Researcher: The target is the ribonuclease P protein component from Acanthopleuribacteraceae, a small basic protein that partners the enzyme's RNA. Its surface poses a mixed problem. Lysines and arginines crowd around small greasy patches, with a few acids and exposed backbone between them. A binder has to cover the grease without burying charge unpaired. The binder is a nanobody, and both chains are numbered sequentially as shown.

Target sequence: MRDKRFLKRNHLRKSSEFQKVFQRGRKVVTYTLIFRVLPNDLPESRIGLTVSRKVGKATKRNLIKRRVREAFRERKALFPQGFDIVISPRRGILERSFQDYQKSFDILLRKLQRSGAPS
Starting nanobody: EVQLVESGGGLVQAGGSLRLFCAASGFTVSKYNMAWLRQAPGKRREWVALINRAGGILYADSVKDRFTISRDNAKNTVSLQMNSLKPEDTAIYFCARWTGGQYDLWGQGTQVTVSS

Computed backbone of the complex, before any changes:
Amino acid sequence: MRDKRFLKRNHLRKSSEFQKVFQRGRKVVTYTLIFRVLPNDLPESRIGLTVSRKVGKATKRNLIKRRVREAFRERKALFPQGFDIVISPRRGILERSFQDYQKSFDILLRKLQRSGAPS
Amino acid sequence: EVQLVESGGGLVQAGGSLRLFCAASGFTVSKYNMAWLRQAPGKRREWVALINRAGGILYADSVKDRFTISRDNAKNTVSLQMNSLKPEDTAIYFCARWTGGQYDLWGQGTQVTVSS
């Protein structure tokens, strides 16, 4: 399957879904990214990105989004299913390397554990 | 009747271990997101650990590496293994079911007391 089709079904889209994760999700703060994690009622995990216009121009915001998506894609098979995850850049994001994005996702993965066997 | 019943609480010395059990009736635990929460005297109820339908697990930072949530589908139970207990872990521990964006079913709670 092409990446865009997989990413589409794994994306949060509705404002109400973002709001639930912001209000009720568990916050995981890392050096480069902030994650908010909430269990969902679906068989799979979904991600949503929030990149404020205050961060910079559209070109820079699109770079941040591309880096977040690629760091997630590299680790997609390792993520447990059934979570909604909202991802926000921290202050200073434009000065970070792609390796910094990767480190943030590795921290998140260590906090999200798999039980091993399916139910 | 849909219910959750916690057991396994008690008095334990600091550094010790205790295992809590949550037995569910009227529904299948593996089809729901299940959690342990706790409430110390005079404090707000706080989330401790969660295991979702897909087997994904998340812990509160304060219990990570000391507590283990698990699910036994054959017995229809959720457990919390608590190791390296500290006095600040003293609380009433609740099992809860997450559905529709909120906790919609709670057990009665089981007391855990950790003495120094």

Modeller: One caution applies throughout: the structures and the rankings are both computed. A structure prediction model scores each interface, and no assay has tested any of it.

Researcher: Take N33K in CDR1 together with L58I in CDR2. One adds a positive charge, and the other only reshapes a greasy side chain. How does that mutant fare?

Modeller: It is predicted to impair binding, so the starting sequence remains the best design so far. The model places neither version on the target with confidence, so no contacts can explain the drop. A lysine facing such a basic protein could be repelled, but that is only an inference, and L58I came along with it.

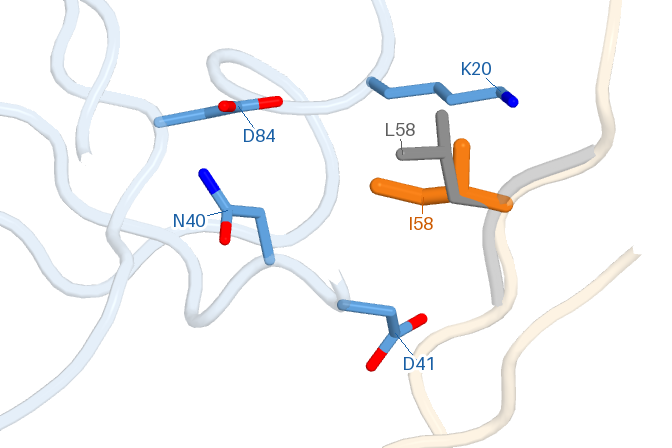
Binder substitution L58I near target residues K20, N40, D41 and D84, with the old side chain in gray, the new one in orange and the target in blue. Each close-up shows one of several predicted models, with close polar atoms joined by dashes; the text follows the consensus of the predictions, so the two can differ.

Researcher: Next, I57Q in CDR2 with G100Y in CDR3. The first swaps grease for a polar amide, and the second puts a large aromatic ring where there was no side chain.

Modeller: This mutant is less likely to bind, by the model, and the starting sequence stays in place. Again there is no trustworthy pose before or after, so the contacts are silent and neither substitution can be singled out.

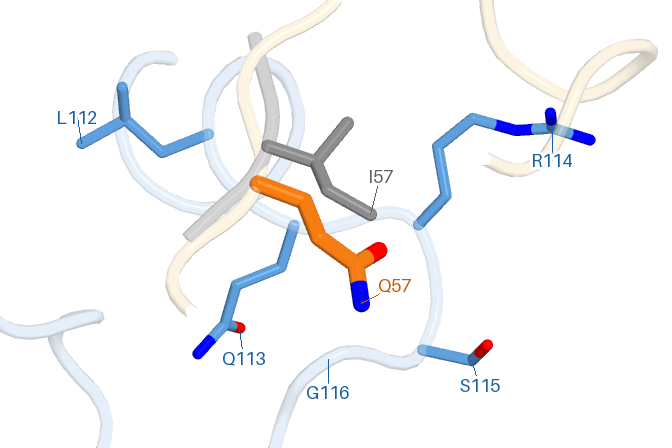
Binder substitution I57Q near target residues L112, Q113, R114, S115 and G116.

Researcher: What about G56W alone? It gives a bare CDR2 glycine the largest aromatic side chain.

Modeller: It is computed to be strongly favorable, and it becomes the best design so far. The model now settles on a definite interface. W56 lies against the target's P80, Q81, F83, L112, Q113 and R114, where G56 had no side chain to offer. The likely reason is size: a broad aromatic surface can cover the proline, phenylalanine and leucine together.

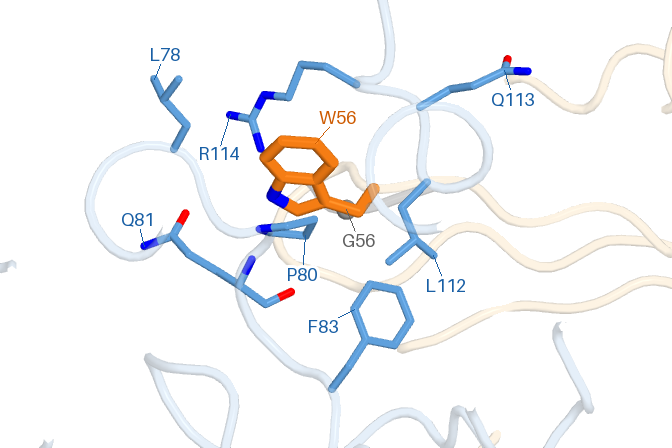
Binder substitution G56W near target residues L78, P80, Q81, F83, L112, Q113 and R114.

Researcher: With W56 in place, consider I57T in CDR2 and T99F in CDR3. I57 pairs backbone to backbone with the target's Q113 and rests its side chain on Q113 and S115. T99 makes only marginal contact with the target's D41.

Modeller: Binding is predicted to stay about the same, so this mutant is not carried forward. T57 keeps the backbone pairing, adds a side-chain hydrogen bond to the backbone of Q113 and still touches S115. F99 leans more fully on D41. An aromatic ring gains little from an acid, which may be why the extra contact brings no clear benefit.

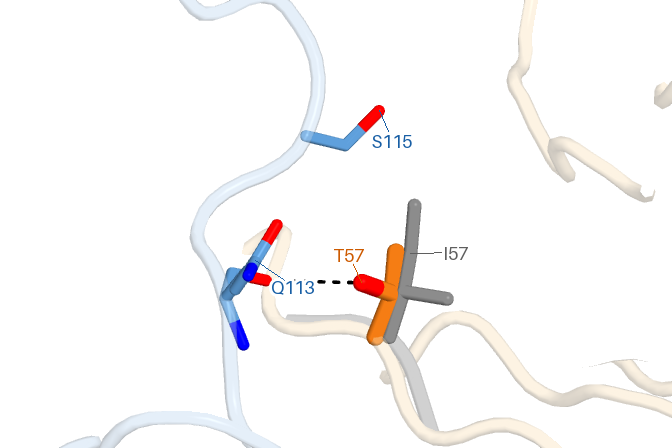
Binder substitution I57T near target residues Q113 and S115.

Researcher: And G55E with G100L? G55 pairs through its backbone with the target's S115, and the backbone of G100 hydrogen-bonds to D41.

Modeller: The pair is computed to be unfavorable, and the best design so far is unchanged. Yet both backbone bonds survive, and neither new side chain gains a contact. The contacts therefore don't explain the loss, and the two substitutions can't be separated.

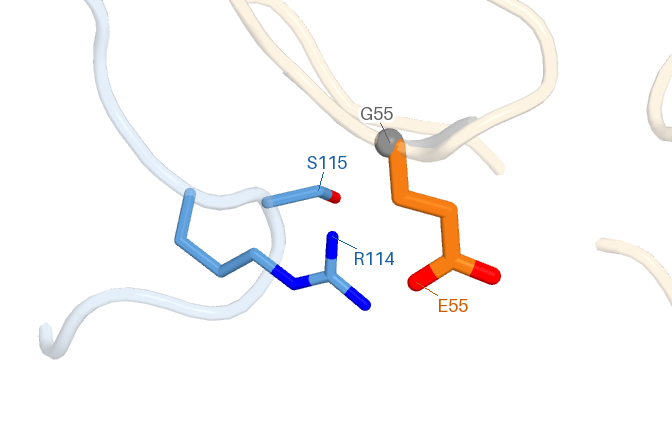
Binder substitution G55E near target residues R114 and S115.

Researcher: Now two CDR2 neighbors, L58E and Y59F. L58 sits on the target's R26, V37, K111 and L112, and Y59 rests on Q113. An acid between an arginine and a lysine sounds reasonable.

Modeller: Even so, the mutant is predicted to impair binding severely, and it is dropped. The model no longer finds a reliable pose, so all those contacts go. One inference is that L58 matters for its grease against V37 and L112, which a charged glutamate can't replace. Y59F is the milder change, but its share is unknown.

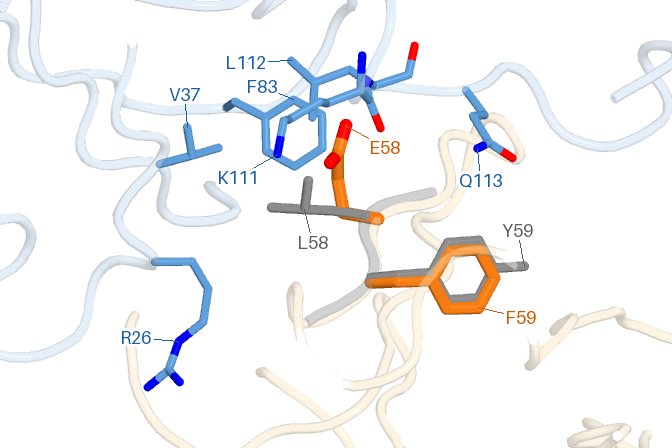
Binder substitutions L58E and Y59F, laid onto the earlier design's pose, near target residues R26, V37, F83, K111, L112 and Q113.

Researcher: Back to position 57, this time with I57E alone.

Modeller: By the model, this mutant is less likely to bind, and I57 stays. E57 hydrogen-bonds to the target's S115 and still touches it, but the backbone pairing with Q113 disappears. T57 kept that pairing, so its loss is a plausible cause. Elsewhere, Y59 gains a backbone hydrogen bond to R26 and D61 a salt bridge with it, while L58 leaves K111 and W98 leaves R24.

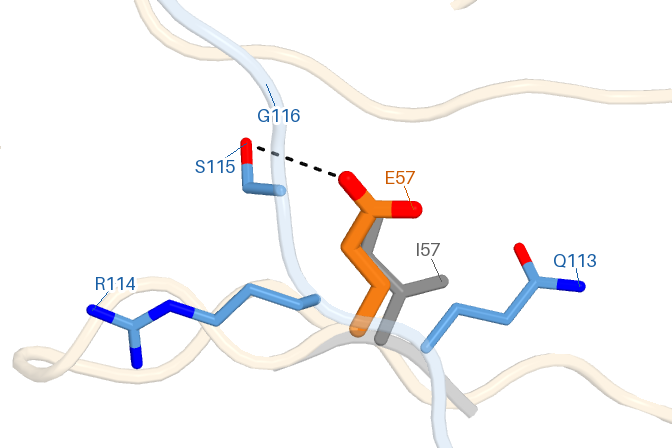
Binder substitution I57E near target residues Q113, R114, S115 and G116.

Researcher: Consider W56N with W98N, which turns two tryptophans into small polar residues. W98, in CDR3, covers the target's R24, L38 and P39, and its side chain hydrogen-bonds to the backbone of P39.

Modeller: Binding is predicted to suffer badly, and the best design so far keeps both tryptophans. No dependable pose remains, so the contacts of both residues are lost. Asparagine is probably too small and too polar to cover either greasy patch, though the test doesn't say which tryptophan matters more.

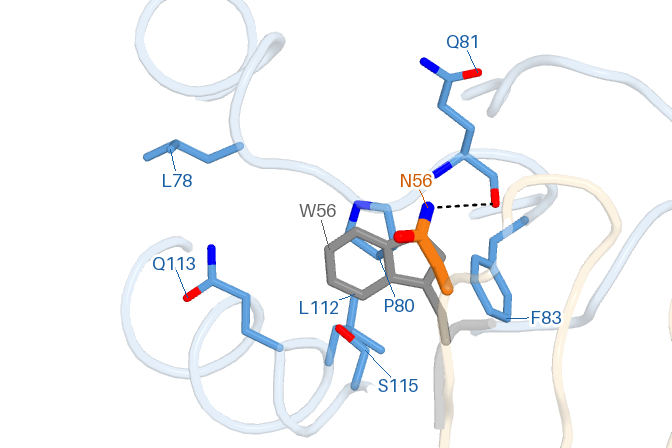
Binder substitution W56N near target residues L78, P80, Q81, F83, L112, Q113 and S115.

Researcher: What if position 98 stays aromatic, as W98F, alongside Q102D? Q102, also in CDR3, only grazes the target's R24.

Modeller: This mutant is predicted to improve binding, and it becomes the best design so far. F98 keeps L38 and P39 but gives up R24 and the hydrogen bond to P39. D102 forms a salt bridge with R24, a natural match of opposite charges. N33 also gains a hydrogen bond to D41, and the backbone of G100 gains one to K20. The credit can't be divided between the two substitutions.

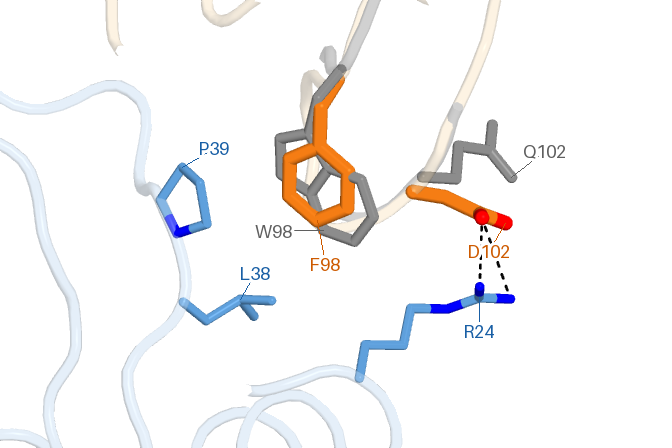
Binder substitutions W98F and Q102D near target residues R24, L38 and P39.

Researcher: Then G55A with D102A, which adds one methyl group and removes the new acid?

Modeller: The model sees no real change, so the best design so far keeps G55 and D102. A55 still pairs through its backbone with S115. A102 loses the salt bridge and only brushes R24, and G100 loses its backbone bond to K20. The salt bridge may therefore add little, unless G55A makes up for its loss.

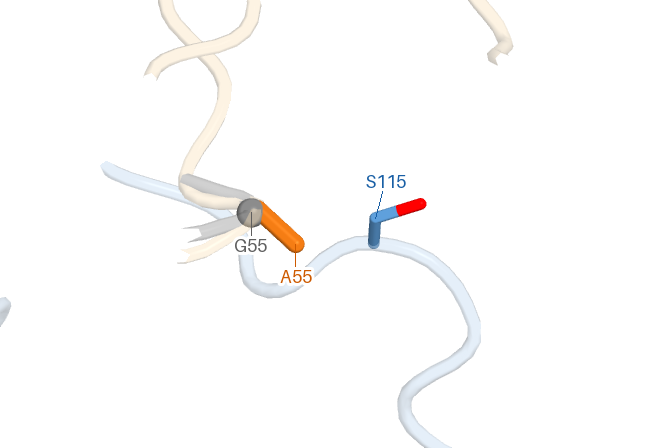
Binder substitution G55A near target residue S115.

Researcher: How about acids at two CDR2 positions, W56D and L58D? L58 now touches R26, K111 and L112 on the target.

Modeller: The combination is computed to be highly unfavorable, and it is not kept. The pose is no longer reliable, and the contacts of both residues go with it. As with L58E, nearby positive charges don't rescue an acid at position 58. Aspartate probably can't replace the greasy cover, but this pair doesn't show which position costs more.

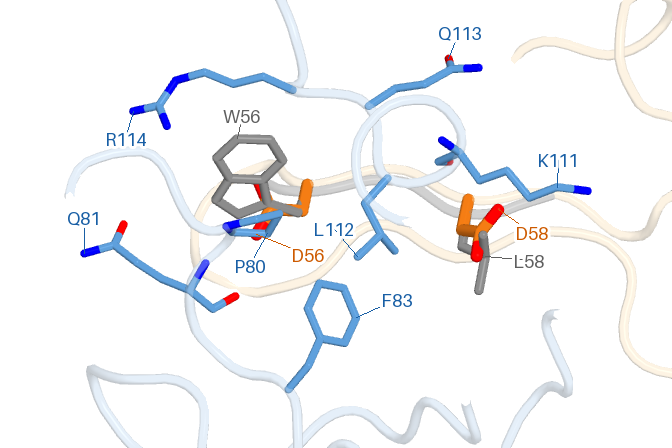
Binder substitutions W56D and L58D, laid onto the earlier design's pose, near target residues P80, Q81, F83, K111, L112, Q113 and R114.

Researcher: I57V with Y103L is gentler. Y103, in CDR3, makes slight contact with R24.

Modeller: Predicted binding is about level, so nothing is carried forward. V57 keeps everything I57 did with Q113 and S115, as expected of a similar greasy side chain. L103 has no steady contact. Around them, R53 gains a salt bridge with D41, D102 one with K20, and G101 a backbone pairing with P39. Against that, Y59 leaves Q113, F98 leaves L38, and G100 loses its bond to K20.

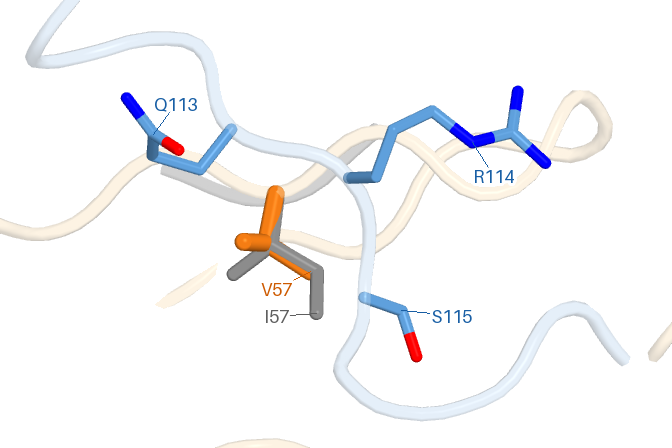
Binder substitution I57V near target residues Q113, R114 and S115.

Researcher: Would a smaller aromatic do at position 56? The mutant is W56Y with T99I.

Modeller: It is less likely to bind, by the model, and W56 remains. Y56 still covers P80, Q81, F83, Q113 and R114 but loses L112, which fits its smaller size. I99 meets D41 as lightly as T99 did. Y59 also leaves Q113, while D102 now rests on R24. T99I could share the blame.

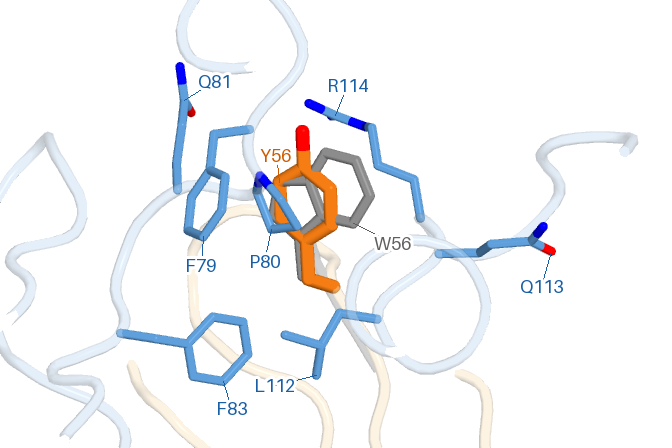
Binder substitution W56Y near target residues F79, P80, Q81, F83, L112, Q113 and R114.

Researcher: Next, R53H in CDR2 with G101Y in CDR3. The side chain of R53 hydrogen-bonds to the backbone of D41, and G101 lightly touches K20 and R24.

Modeller: The pair is computed to be favorable, and it becomes the best design so far. H53 hydrogen-bonds to the backbone of N40 and L42 and rests on D41. Y101 reaches E17, K20, V21, L38 and D84, hydrogen-bonds to R46 and D84, and forms a backbone bond to R24. G100 loses its bond to K20. Tyrosine, both aromatic and polar, suits such a mixed pocket, but R53H may contribute too.

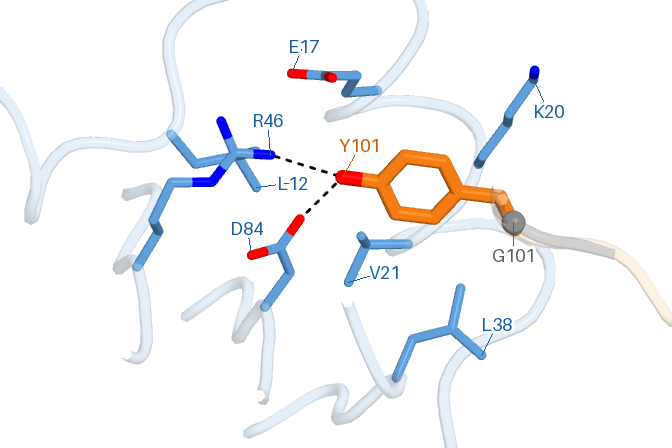
Binder substitution G101Y near target residues L12, E17, K20, V21, L38, R46 and D84.

Researcher: And W56N with Y101G, which shrinks both loops' large side chains?

Modeller: Binding is predicted to be far weaker, so both aromatics stay. This time a pose survives. N56 touches P80 and F83 and hydrogen-bonds to the backbone of Q81, but it no longer reaches L112, Q113 or R114. G101 keeps only its backbone bond to R24. G55 loses its pairing with S115, and I57 its side-chain contact with Q113. F98 gains R24 and G100 regains K20, which evidently doesn't compensate. Lost aromatic cover is the likely cause, shared in unknown proportion.

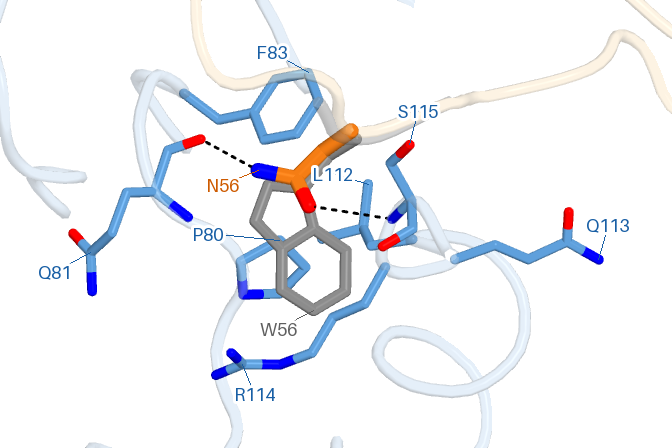
Binder substitution W56N near target residues P80, Q81, F83, L112, Q113, R114 and S115.

Researcher: What does I57S do on its own?

Modeller: Almost nothing, by the model, and I57 is retained. S57 gives up the side-chain contacts with Q113 and S115 but keeps the backbone pairing with Q113, while I51 moves onto S115. That suggests the pairing matters more here than the side chain.

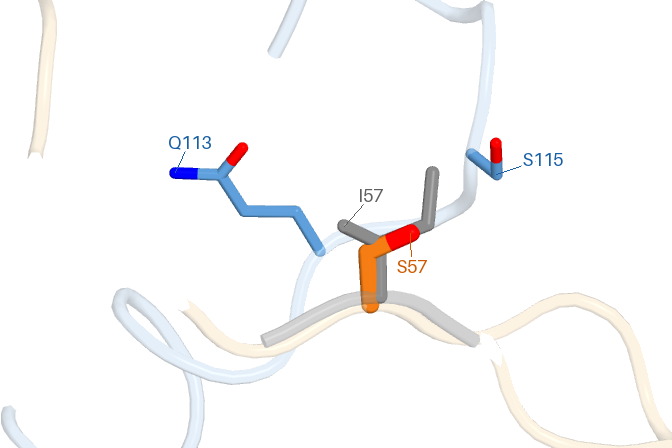
Binder substitution I57S near target residues Q113 and S115.

Researcher: Consider N52H in CDR2 with F98W in CDR3. The side chain of N52 hydrogen-bonds to the backbone of Q81 and G82 and touches F83, and F98 covers L38 and P39.

Modeller: This mutant is predicted to impair binding severely, and it is rejected. The model loses its confident placement, and those contacts with it. Histidine is bulkier than asparagine and may not fit the same spot. W98 was accepted in an earlier design, so it isn't clearly at fault, but the two aren't separated.

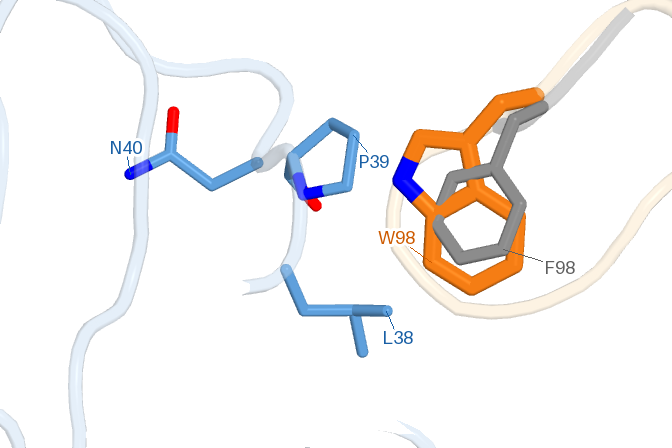
Binder substitution F98W, laid onto the earlier design's pose, near target residues L38, P39 and N40.

Researcher: Which design stands at the end?

Modeller: The overall best carries G56W, W98F, Q102D, R53H and G101Y, and it is predicted to be far better than the start, with a confident interface.

Final nanobody: EVQLVESGGGLVQAGGSLRLFCAASGFTVSKYNMAWLRQAPGKRREWVALINHAGWILYADSVKDRFTISRDNAKNTVSLQMNSLKPEDTAIYFCARFTGYDYDLWGQGTQVTVSS

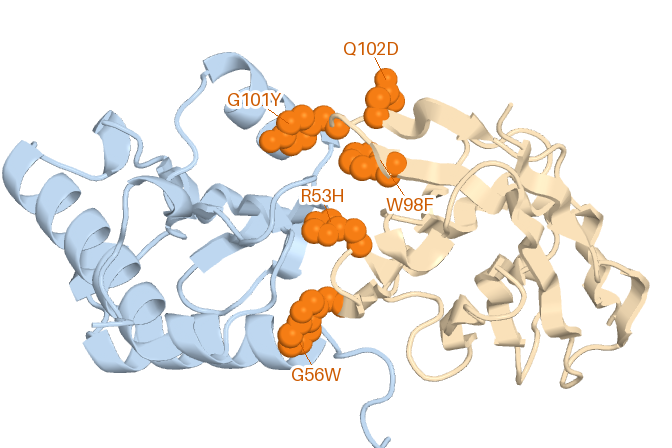
The whole final complex, with the target in pale blue, the binder in pale orange and the side chains that differ from the start as orange spheres.

Researcher: So what does this target want from a binder?

Modeller: The predictions favor a CDR2 that covers grease and pairs with backbone. Position 56 carries the clearest lesson: tryptophan alone created the confident interface, and every mutant with tyrosine, asparagine or aspartate there did worse, though always with a partner change. Position 58 favors leucine against V37 and L112. Acids there accompanied severe losses despite R26 and K111 nearby.

Position 57 needs its backbone pairing with Q113 more than any particular side chain. Serine is tolerated, threonine and valine appear to be, and glutamate is best avoided. N52 looks worth keeping for its bonds to the backbone of Q81 and G82, though its only test was a paired one.

In CDR3, position 98 favors an aromatic over L38 and P39, and position 101 favors tyrosine, which meets grease and charge together. H53 arrived with Y101, so its own value is uncertain. D102 can pair with R24, but losing that pairing cost little.

The general caution is to avoid trading greasy cover for charge merely because lysines and arginines are close. Whether any of these designs really binds is still unknown.